Interviewer: The surface in question is a patch of strands, loops and helix on a bacterial NERD domain-containing protein, covered by a 63-residue minibinder.

The target sequence is MTLDQHFQLWNTIGTWVAGAATVGAVILSLHLARRAERIRVLTAVGVRLVFAGDGTPAEEHVGFTIVNLGDRSVTINSIGWRVGKGKNARHSMQRLYGQYTAQYPKQLVHGEQATFMVSFLAQPSWPKEFATGFVQDLSQRNLRTLRALIHTSVGETIEVKPEENLLQRLREVGT

The starting binder is SNVYIIPYDEAKALAEKVWEKYKDSGDYEGFYRELKEKFFEVYGVENGKALIEYVKKRGIYHE

Structure prediction before any mutation:
């Protein structure tokens, strides 16, 4: 390799590194700018017991709870899932089922809360189909990659780690 | 017409606390009686009834 070829190789590598850093800086800058203008929320995803108040037994649901702690209103446009890492990650959209679920889109002003739900009574096939069809690998390692994705009106997606009670239920129904 | 929602783990923790008292004795009637009382105390009579029926339906605690 000549001196000129070695020098050109270094310039080529530097160009790729600078390009990757520039893209990363742009992504980070967009993220930080959105955070500076943006929403503060509490989120929880897990199994919930819902009381209809009509004397029937409490009913199991997967609940996606969002509380707007910030001053700016936020609209929840949809909820999805991601499982896996990197190029192997898979995504899905979550349809809601049940009489008591909030519906997308849902605007939340300061201090408001909504719970989006998948009723196990209304959609009894969902837990097993989600476990075996979407998640597939129910090992602890793969289940730890599972995230709920809350898509908001401002283009920001909030990732939520599901509660252990949901992961345990997926393991139970998937066997 | 109001809907009340609780985390699963909250109800489970209360039930397991009561179950620890009875699990070795075989006194399942005592367990369900005390569990009902605790659910009524924490969640009220109507929601407590709904919870105790849920626990029975699930079959988690039995002989």
């Amino acid at each position: 390799m000549t001196l000129d070829q070695h020098f050109q190789l270094w310039n080529t590598i530097g160009t790729w590194v600078a390009g990757a850093a520039t893209v990363g800086a742009v992504i980070l800058s967009l993220h930080l700018a959105r955070r500076a203008e943006r929403i503060r929320v509490l989120t929880a995803v897990g199994v919930r017991l819902v009381f209809a108040g009509d004397g029937t037994p409490a009913e199991e649901h997967v609940g996606f709870t969002i509380v707007n702690l910030g001053d700016r209103s936020v609209t929840i446009n949809s909820i999805g899932w991601r499982v896996g890492k990197g190029k192997n990650a898979r995504h899905s959209m979550q349809r809601l089922y049940g009489q008591y679920t909030a519906q997308y889109p849902k605007q939340l002003v300061h201090g408001e809360q909504a719970t989006f739900m998948v009723s196990f009574l209304a959609q009894p096939s969902w837990p097993k189909e989600f476990a075996t069809g979407f998640v597939q690998d129910l090992s602890q390692r793969n289940l730890r990659t599972l995230r709920a994705l809350i898509h908001t009106s401002v283009g920001e997606t909030i990732e939520v780690k599901p509660e252990e009670n949901l992961l345990q239920r997926l393991r139970e129904v998937g066997t | 017409s109001n809907v009340y929602i609780i985390p699963y783990d909250e109800a489970k923790a209360l039930a397991e606390k009561v179950w620890e008292k009875y699990k070795d004795s075989g006194d399942y009637e005592g367990f369900y009686r005390e569990l009902k009382e605790k659910f009524f105390e924490v969640y009220g009579v109507e929601n407590g009834k709904a919870l105790i029926e849920y626990v029975k339906k699930r079959g988690i605690y039995h002989e």

How do they fit together?

Designer: The binder's strand pairs with the target's, backbone to backbone: binder Y4 with target F51, I6 with L49 and, just beyond the strand, Y8 with V47. The binder's third helix covers target F51 and the stretch from P57 to E60. The structures and binding effects are all computed, so treat them as plausible guesses, not measurements.

Interviewer: What's the verdict on a candidate with P7T and R58E?

Designer: Unfavourable, with weaker predicted binding. Binder position 7 rests against target R48 either way. Binder R58, in the third helix, loses its salt bridge to target E60, and the new glutamate puts like charges together. That is the likelier cause, though neither substitution appears alone.

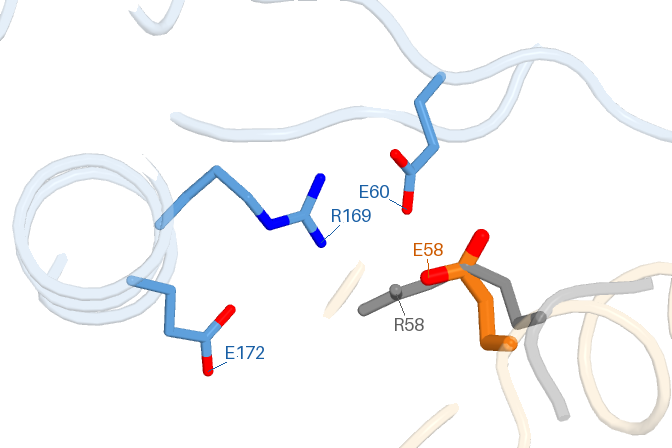
R58E near target E60, R169 and E172, with the old side chain gray, the new one orange and target residues blue. Here and below, any dashes link polar atoms that lie close in one sampled model; the description keeps to bonds found in a majority of the models.

Interviewer: Does L14V enhance binding?

Designer: Yes, it enhances predicted binding, and this candidate becomes the current lead. Position 14, in the binder's first helix, has no lasting contact with the target as leucine or valine, so the contacts don't explain the gain.

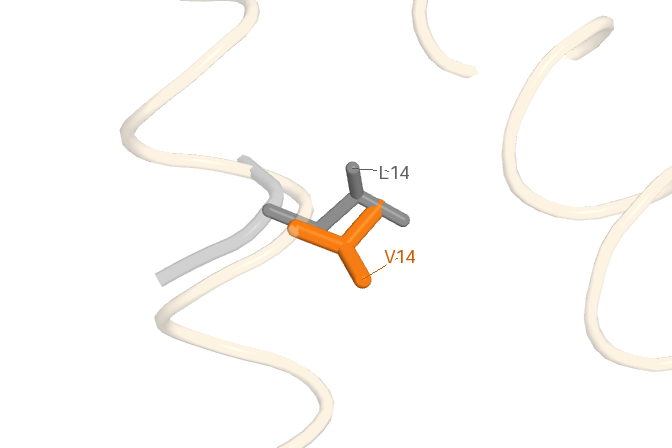
L14V, with no target residue close enough to draw.

Interviewer: Compared with the current lead, does Y54K improve binding?

Designer: No, predicted binding declines sharply, and the model cannot place the binder reliably. Binder Y54, in the third helix, lies against target L49 and hydrogen-bonds to E60. Lysine could complement the glutamate, but it probably cannot replace the ring's broad nonpolar face.

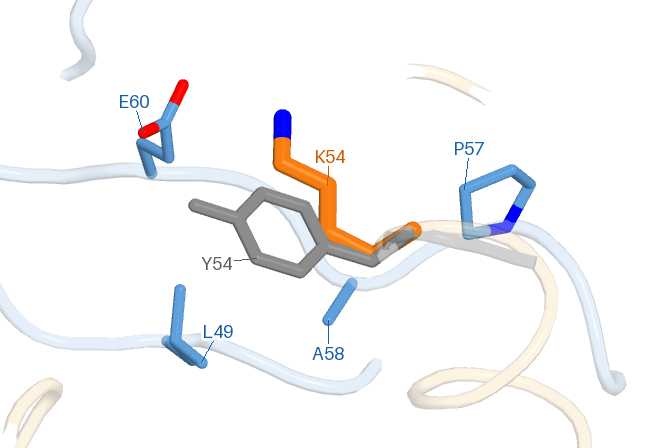
Y54K laid onto the earlier pose, with target L49, P57, A58 and E60.

Interviewer: Would V3F with I6L make the binder better?

Designer: Probably, yes, and both carry forward. Binder F3, just before the strand, meets target Y100 as valine did, perhaps with more surface. Binder L6 keeps its backbone bond to target L49 and its contact with F51, but no longer nestles against L49. Between them, binder I5 trades target V50 for T115. I can't divide the credit.

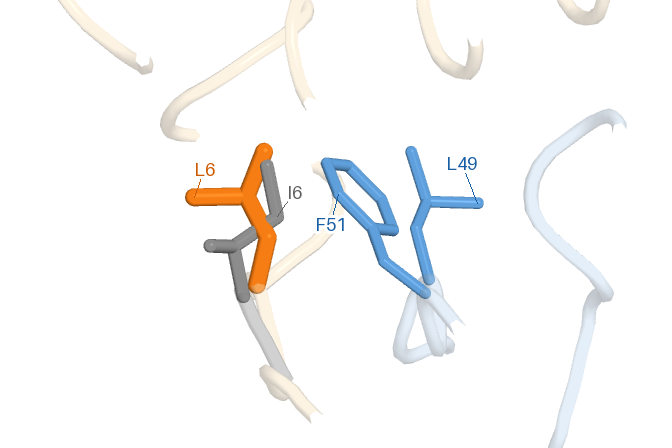
I6L beside target L49 and F51.

Interviewer: True or false: K36M makes it a weaker binder.

Designer: True, it is predicted to become much weaker. Position 36 is in the binder's second helix, and neither side chain holds a contact with the target. The interface offers no explanation.

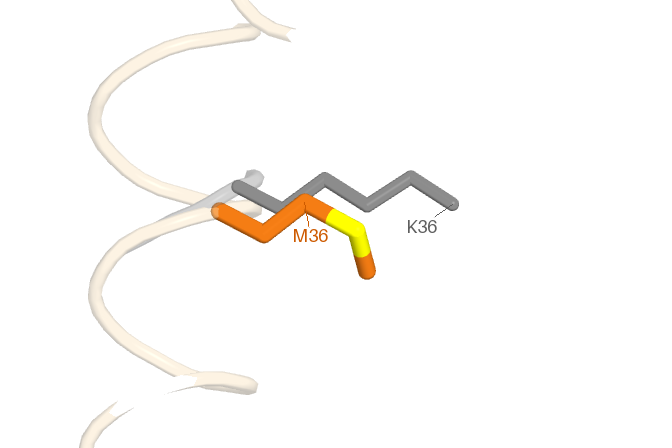
K36M, with no target residue within drawing range.

Interviewer: Sort N2H with I60E into one of three bins: stronger, weaker or no change.

Designer: Weaker, by a wide predicted margin. Both are in binder loops. H2 gains a backbone bond to target G53, which asparagine only grazed. Binder E60 reaches target T43, V160 and K161, where isoleucine had no regular partner. But the pose shifts, and binder R58 loses its salt bridge to target E60. The new contacts may come at the expense of a better arrangement.

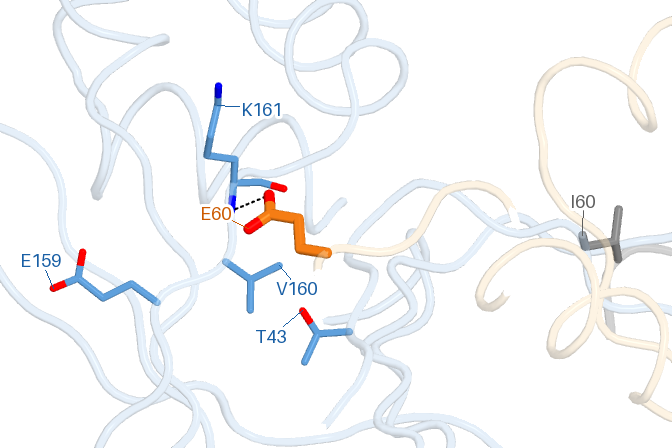
I60E with the old binder laid onto the new pose, near target T43, E159, V160 and K161.

Interviewer: What's the verdict on Y4H with Y54K?

Designer: Strongly unfavourable in the prediction, with no dependable placement. The candidate gives up binder Y4's ring against target F51 and Y54's against L49. Since Y54K does this much alone, we learn little about the histidine.

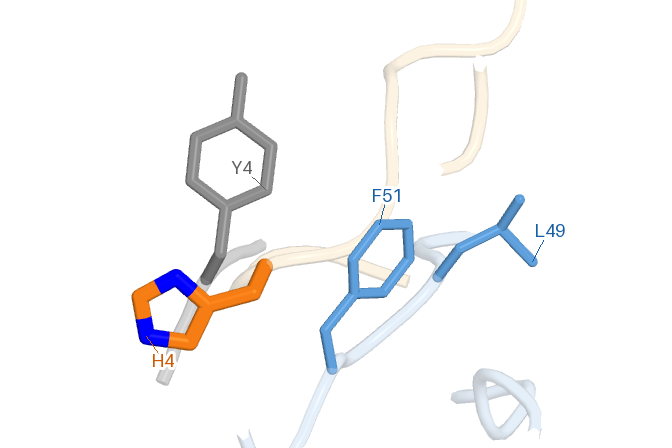
Y4H laid onto the earlier pose, with target L49 and F51.

Interviewer: Does Y4H with E46V enhance binding?

Designer: No, it greatly reduces predicted binding. Binder H4 keeps the backbone bond to target F51 but stops packing against it. In the third helix, binder E46 brushed target D54 and G55, which valine does not. Binder N2 gains a backbone bond to target G53, while P7 loses target R48 and N47 loses F51. Thinner cover on F51 may matter, but either substitution could be responsible.

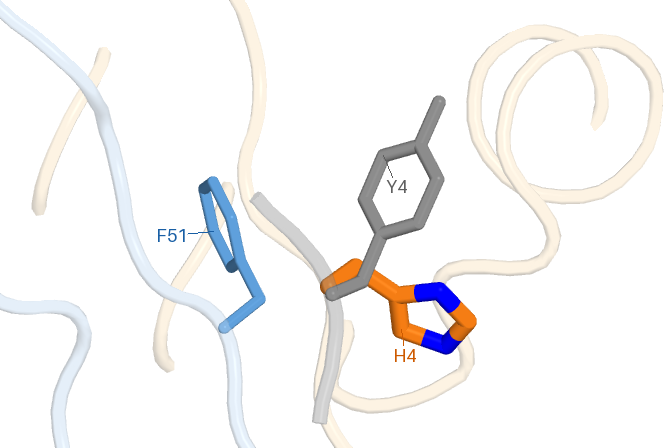
Y4H next to target F51.

Interviewer: Against the current lead, is binding improved with Y4L and K12R?

Designer: No, the computed binding falls steeply. Binder L4 still bonds to and touches target F51, and binder F3 even picks up target V50. Position 12, in the first helix, stays clear of the target. An aromatic ring may suit F51 better than leucine does, but K12R confounds that reading.

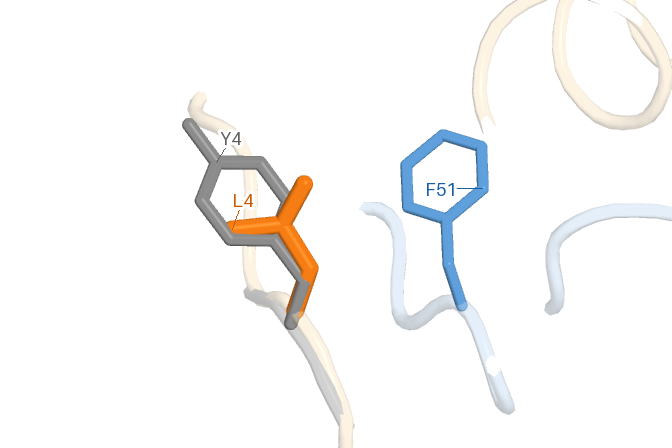
Y4L next to target F51.

Interviewer: Would K49R make the binder better?

Designer: Probably not; it looks essentially unchanged, so the lysine stays. Both long, positive side chains only skim target G55 from the binder's third helix, so little is exchanged.

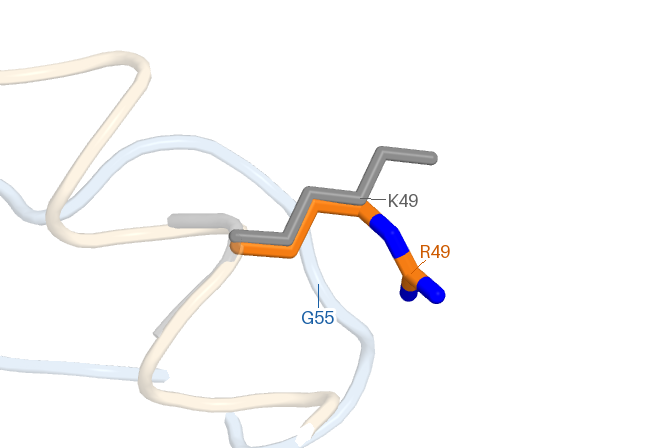
K49R near target G55.

Interviewer: True or false: F40M, E53R and H62N together weaken the binder.

Designer: False, it is predicted to become stronger, and this candidate is now the current lead. Binder R53, in the third helix, keeps glutamate's contact with target P57 and adds a hydrogen bond to the backbone of G55. Arginine can donate to a carbonyl, as glutamate cannot. Binder A50 also settles against target G55, and Y54 against A58. Positions 40, in the second helix, and 62, in the tail, stay off the target. E53R is the visible explanation, but it isn't isolated.

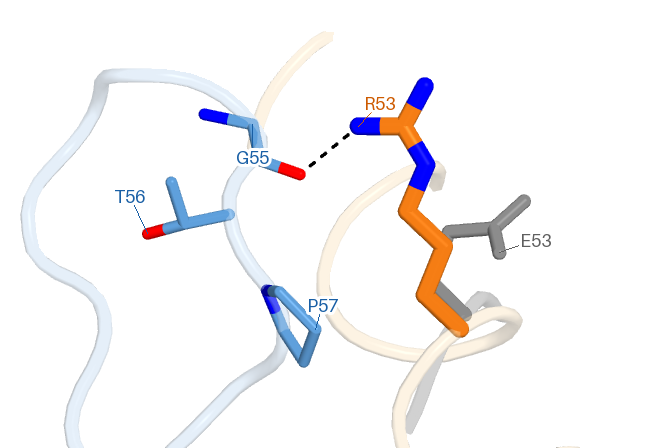
E53R with target G55, T56 and P57.

Interviewer: Which bin for L6I, R53M and Y54K: stronger, weaker or no change?

Designer: Much weaker, as modelled, with no trustworthy pose. Binder position 6 returns to its starting isoleucine, methionine cannot make R53's side-chain bond to target G55, and the Y54 ring is gone. Y54K could account for the whole drop.

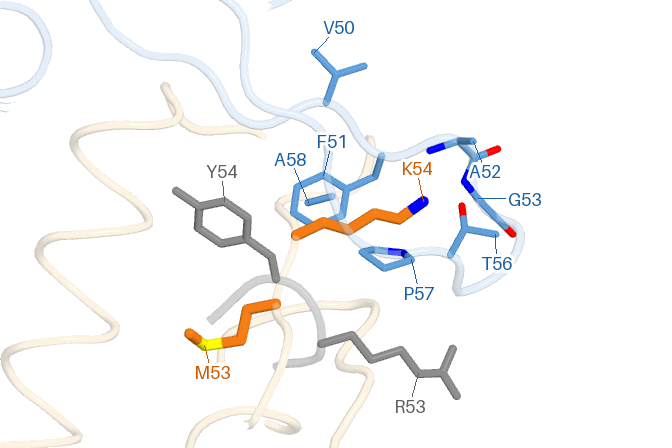
Y54K and R53M laid onto the earlier pose, with target V50, F51, A52, G53, T56, P57 and A58.

Interviewer: What's the verdict on Y4H, A11V and Y54K?

Designer: Unfavourable, with far weaker predicted binding. Binder H4 holds on to target F51, and V11, in the first helix, presses on target L49 where alanine hardly reached. Binder K54 forms a salt bridge with target E60 but leaves L49. Binder Y8 loses L49 too, while P7 slips off target R48 and R58 off R169. A charge pair seems a poor exchange for the ring.

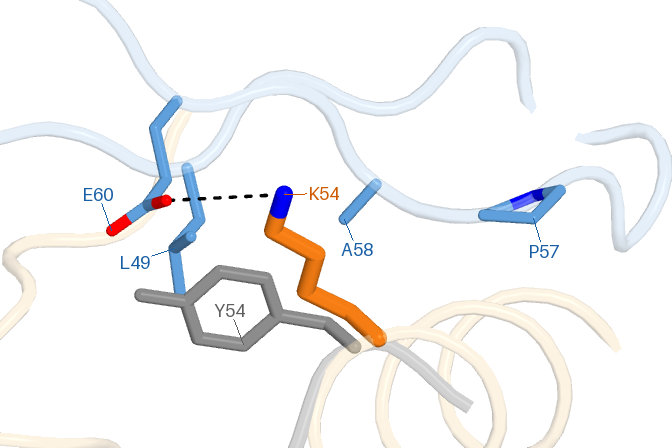
Y54K with target L49, P57, A58 and E60.

Interviewer: On the current lead, does Y4H with E46V enhance binding?

Designer: No, expected binding again drops heavily, and this time no convincing complex emerges. The pair replaces the binder's tyrosine on target F51 and its glutamate at the edge of target G53, D54 and G55. Having R53 in the binder doesn't rescue it.

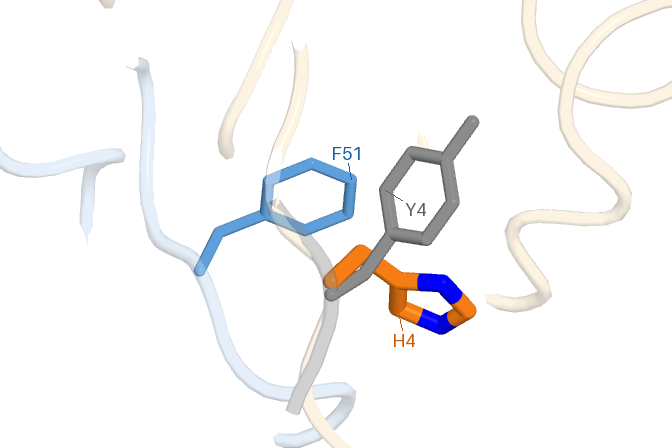
Y4H beside target F51.

Interviewer: Compared with the current lead, do F3W, I5F and E46H improve binding?

Designer: No, predicted binding declines a great deal. Binder W3 adds target V50 and M117 to its Y100 contact, and F5 adds V50 and T115 to R48 and M117. Binder H46 skims the target loop much as glutamate did. The larger rings may crowd each other, or losing E46 may be the cost. Touching more of the target is evidently not enough.

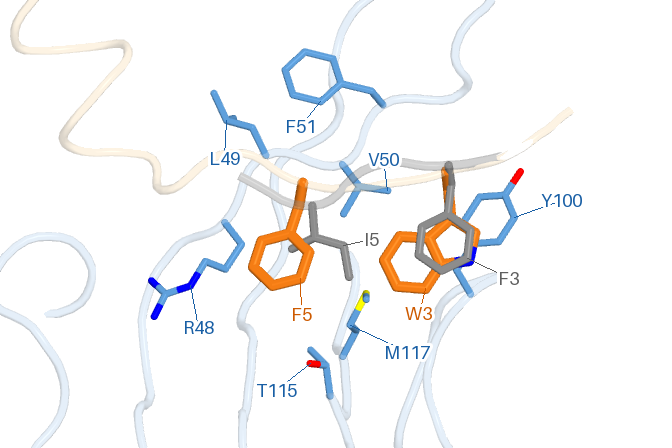
I5F and F3W with target R48, L49, V50, F51, Y100, T115 and M117.

Interviewer: Would Y4H, L6I and Y54K make the binder better?

Designer: Probably not; it looks far worse. Binder H4 stays on target F51, I6 regains packing with L49, and K54 again pairs with target E60 while abandoning L49. The pose moves, separating binder P7 from target R48 and Y8 from N165. This too suggests that lysine can't do the tyrosine's job.

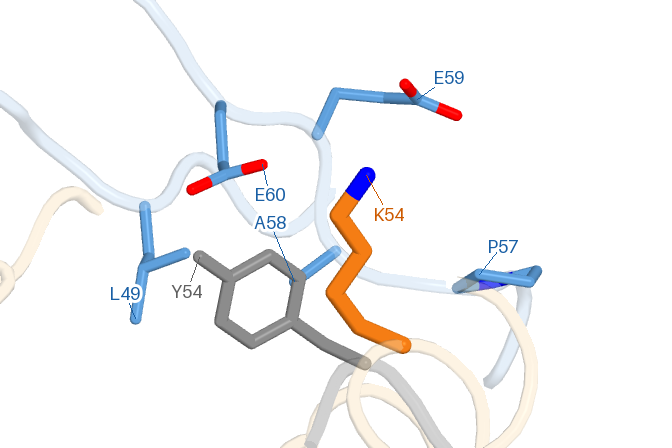
Y54K with target L49, P57, A58, E59 and E60.

Interviewer: True or false: E46V alone weakens the binder.

Designer: True, it is predicted to be far weaker, with no reliable docking. Binder E46 only brushes target G53, D54 and G55, so its contacts don't explain so large an effect. Valine favours helices less and might unsettle this one. It also means Y4H can't be blamed for the candidates that carry both.

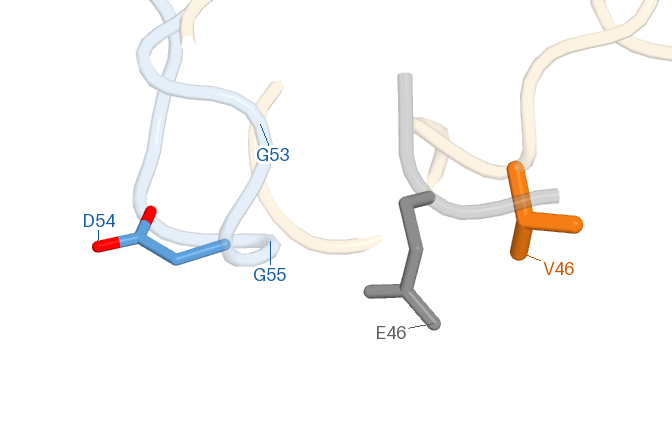
E46V laid onto the earlier pose, with target G53, D54 and G55.

Interviewer: Sort L6V, Y8F and N47H: stronger, weaker or no change?

Designer: Weaker, by prediction. Binder V6 keeps its backbone bond to target L49 but no longer reaches F51. Binder F8 preserves tyrosine's contacts with target V47, L49 and N165, and H47, in the third helix, stays on F51. Binder F3 gains target M117, and A50 exchanges G55 for closer contact with A58. I suspect valine is too short, though it isn't isolated.

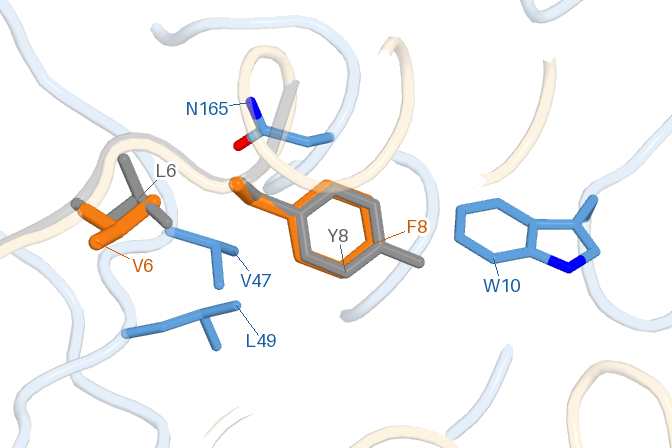
Y8F and L6V with the old binder laid onto the new pose, near target W10, V47, L49 and N165.

Interviewer: Which design comes out best overall?

Designer: The one carrying V3F, I6L, L14V, F40M, E53R and H62N. It is predicted to bind far better than the start, with a confidently modelled interface.

Its sequence is SNFYILPYDEAKAVAEKVWEKYKDSGDYEGFYRELKEKFMEVYGVENGKALIRYVKKRGIYNE

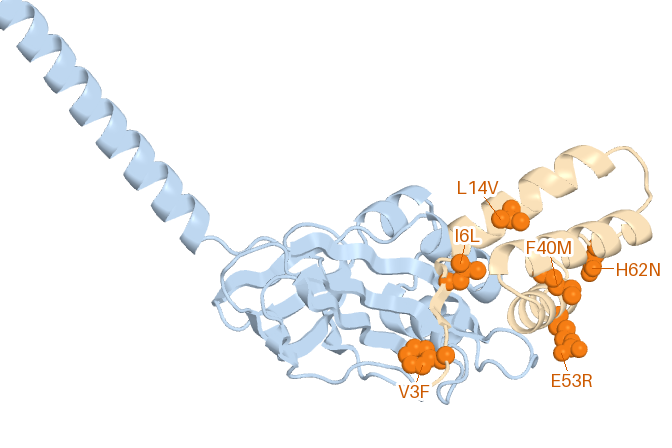
The final complex, with the target pale blue, the binder pale orange and side chains that differ from the start as orange spheres.

Interviewer: What does this target want from a binder?

Designer: The predictions favour backbone pairing from binder positions 4, 6 and 8 to target F51, L49 and V47, with nonpolar cover alongside. That means tyrosine at 4 and leucine at 6 against target F51, supported by binder N47, A50 and L51, and an aromatic ring at 8. Binder F3 meets target Y100, while I5 and P7 lie on R48.

In the binder's third helix, they favour tyrosine at 54, which both covers target L49 and hydrogen-bonds to E60. Arginine appears to suit 53, bonding to the target's G55 backbone, and 58, bridging to target E60 and E172, though neither is isolated.

They argue against Y54K, E46V and K36M, each very costly alone, and for keeping V14, even though contacts explain only the first of these. With less certainty, they discourage a negative charge at binder position 58, a shorter side chain at 6, replacing Y4, and enlarging 3 and 5 together.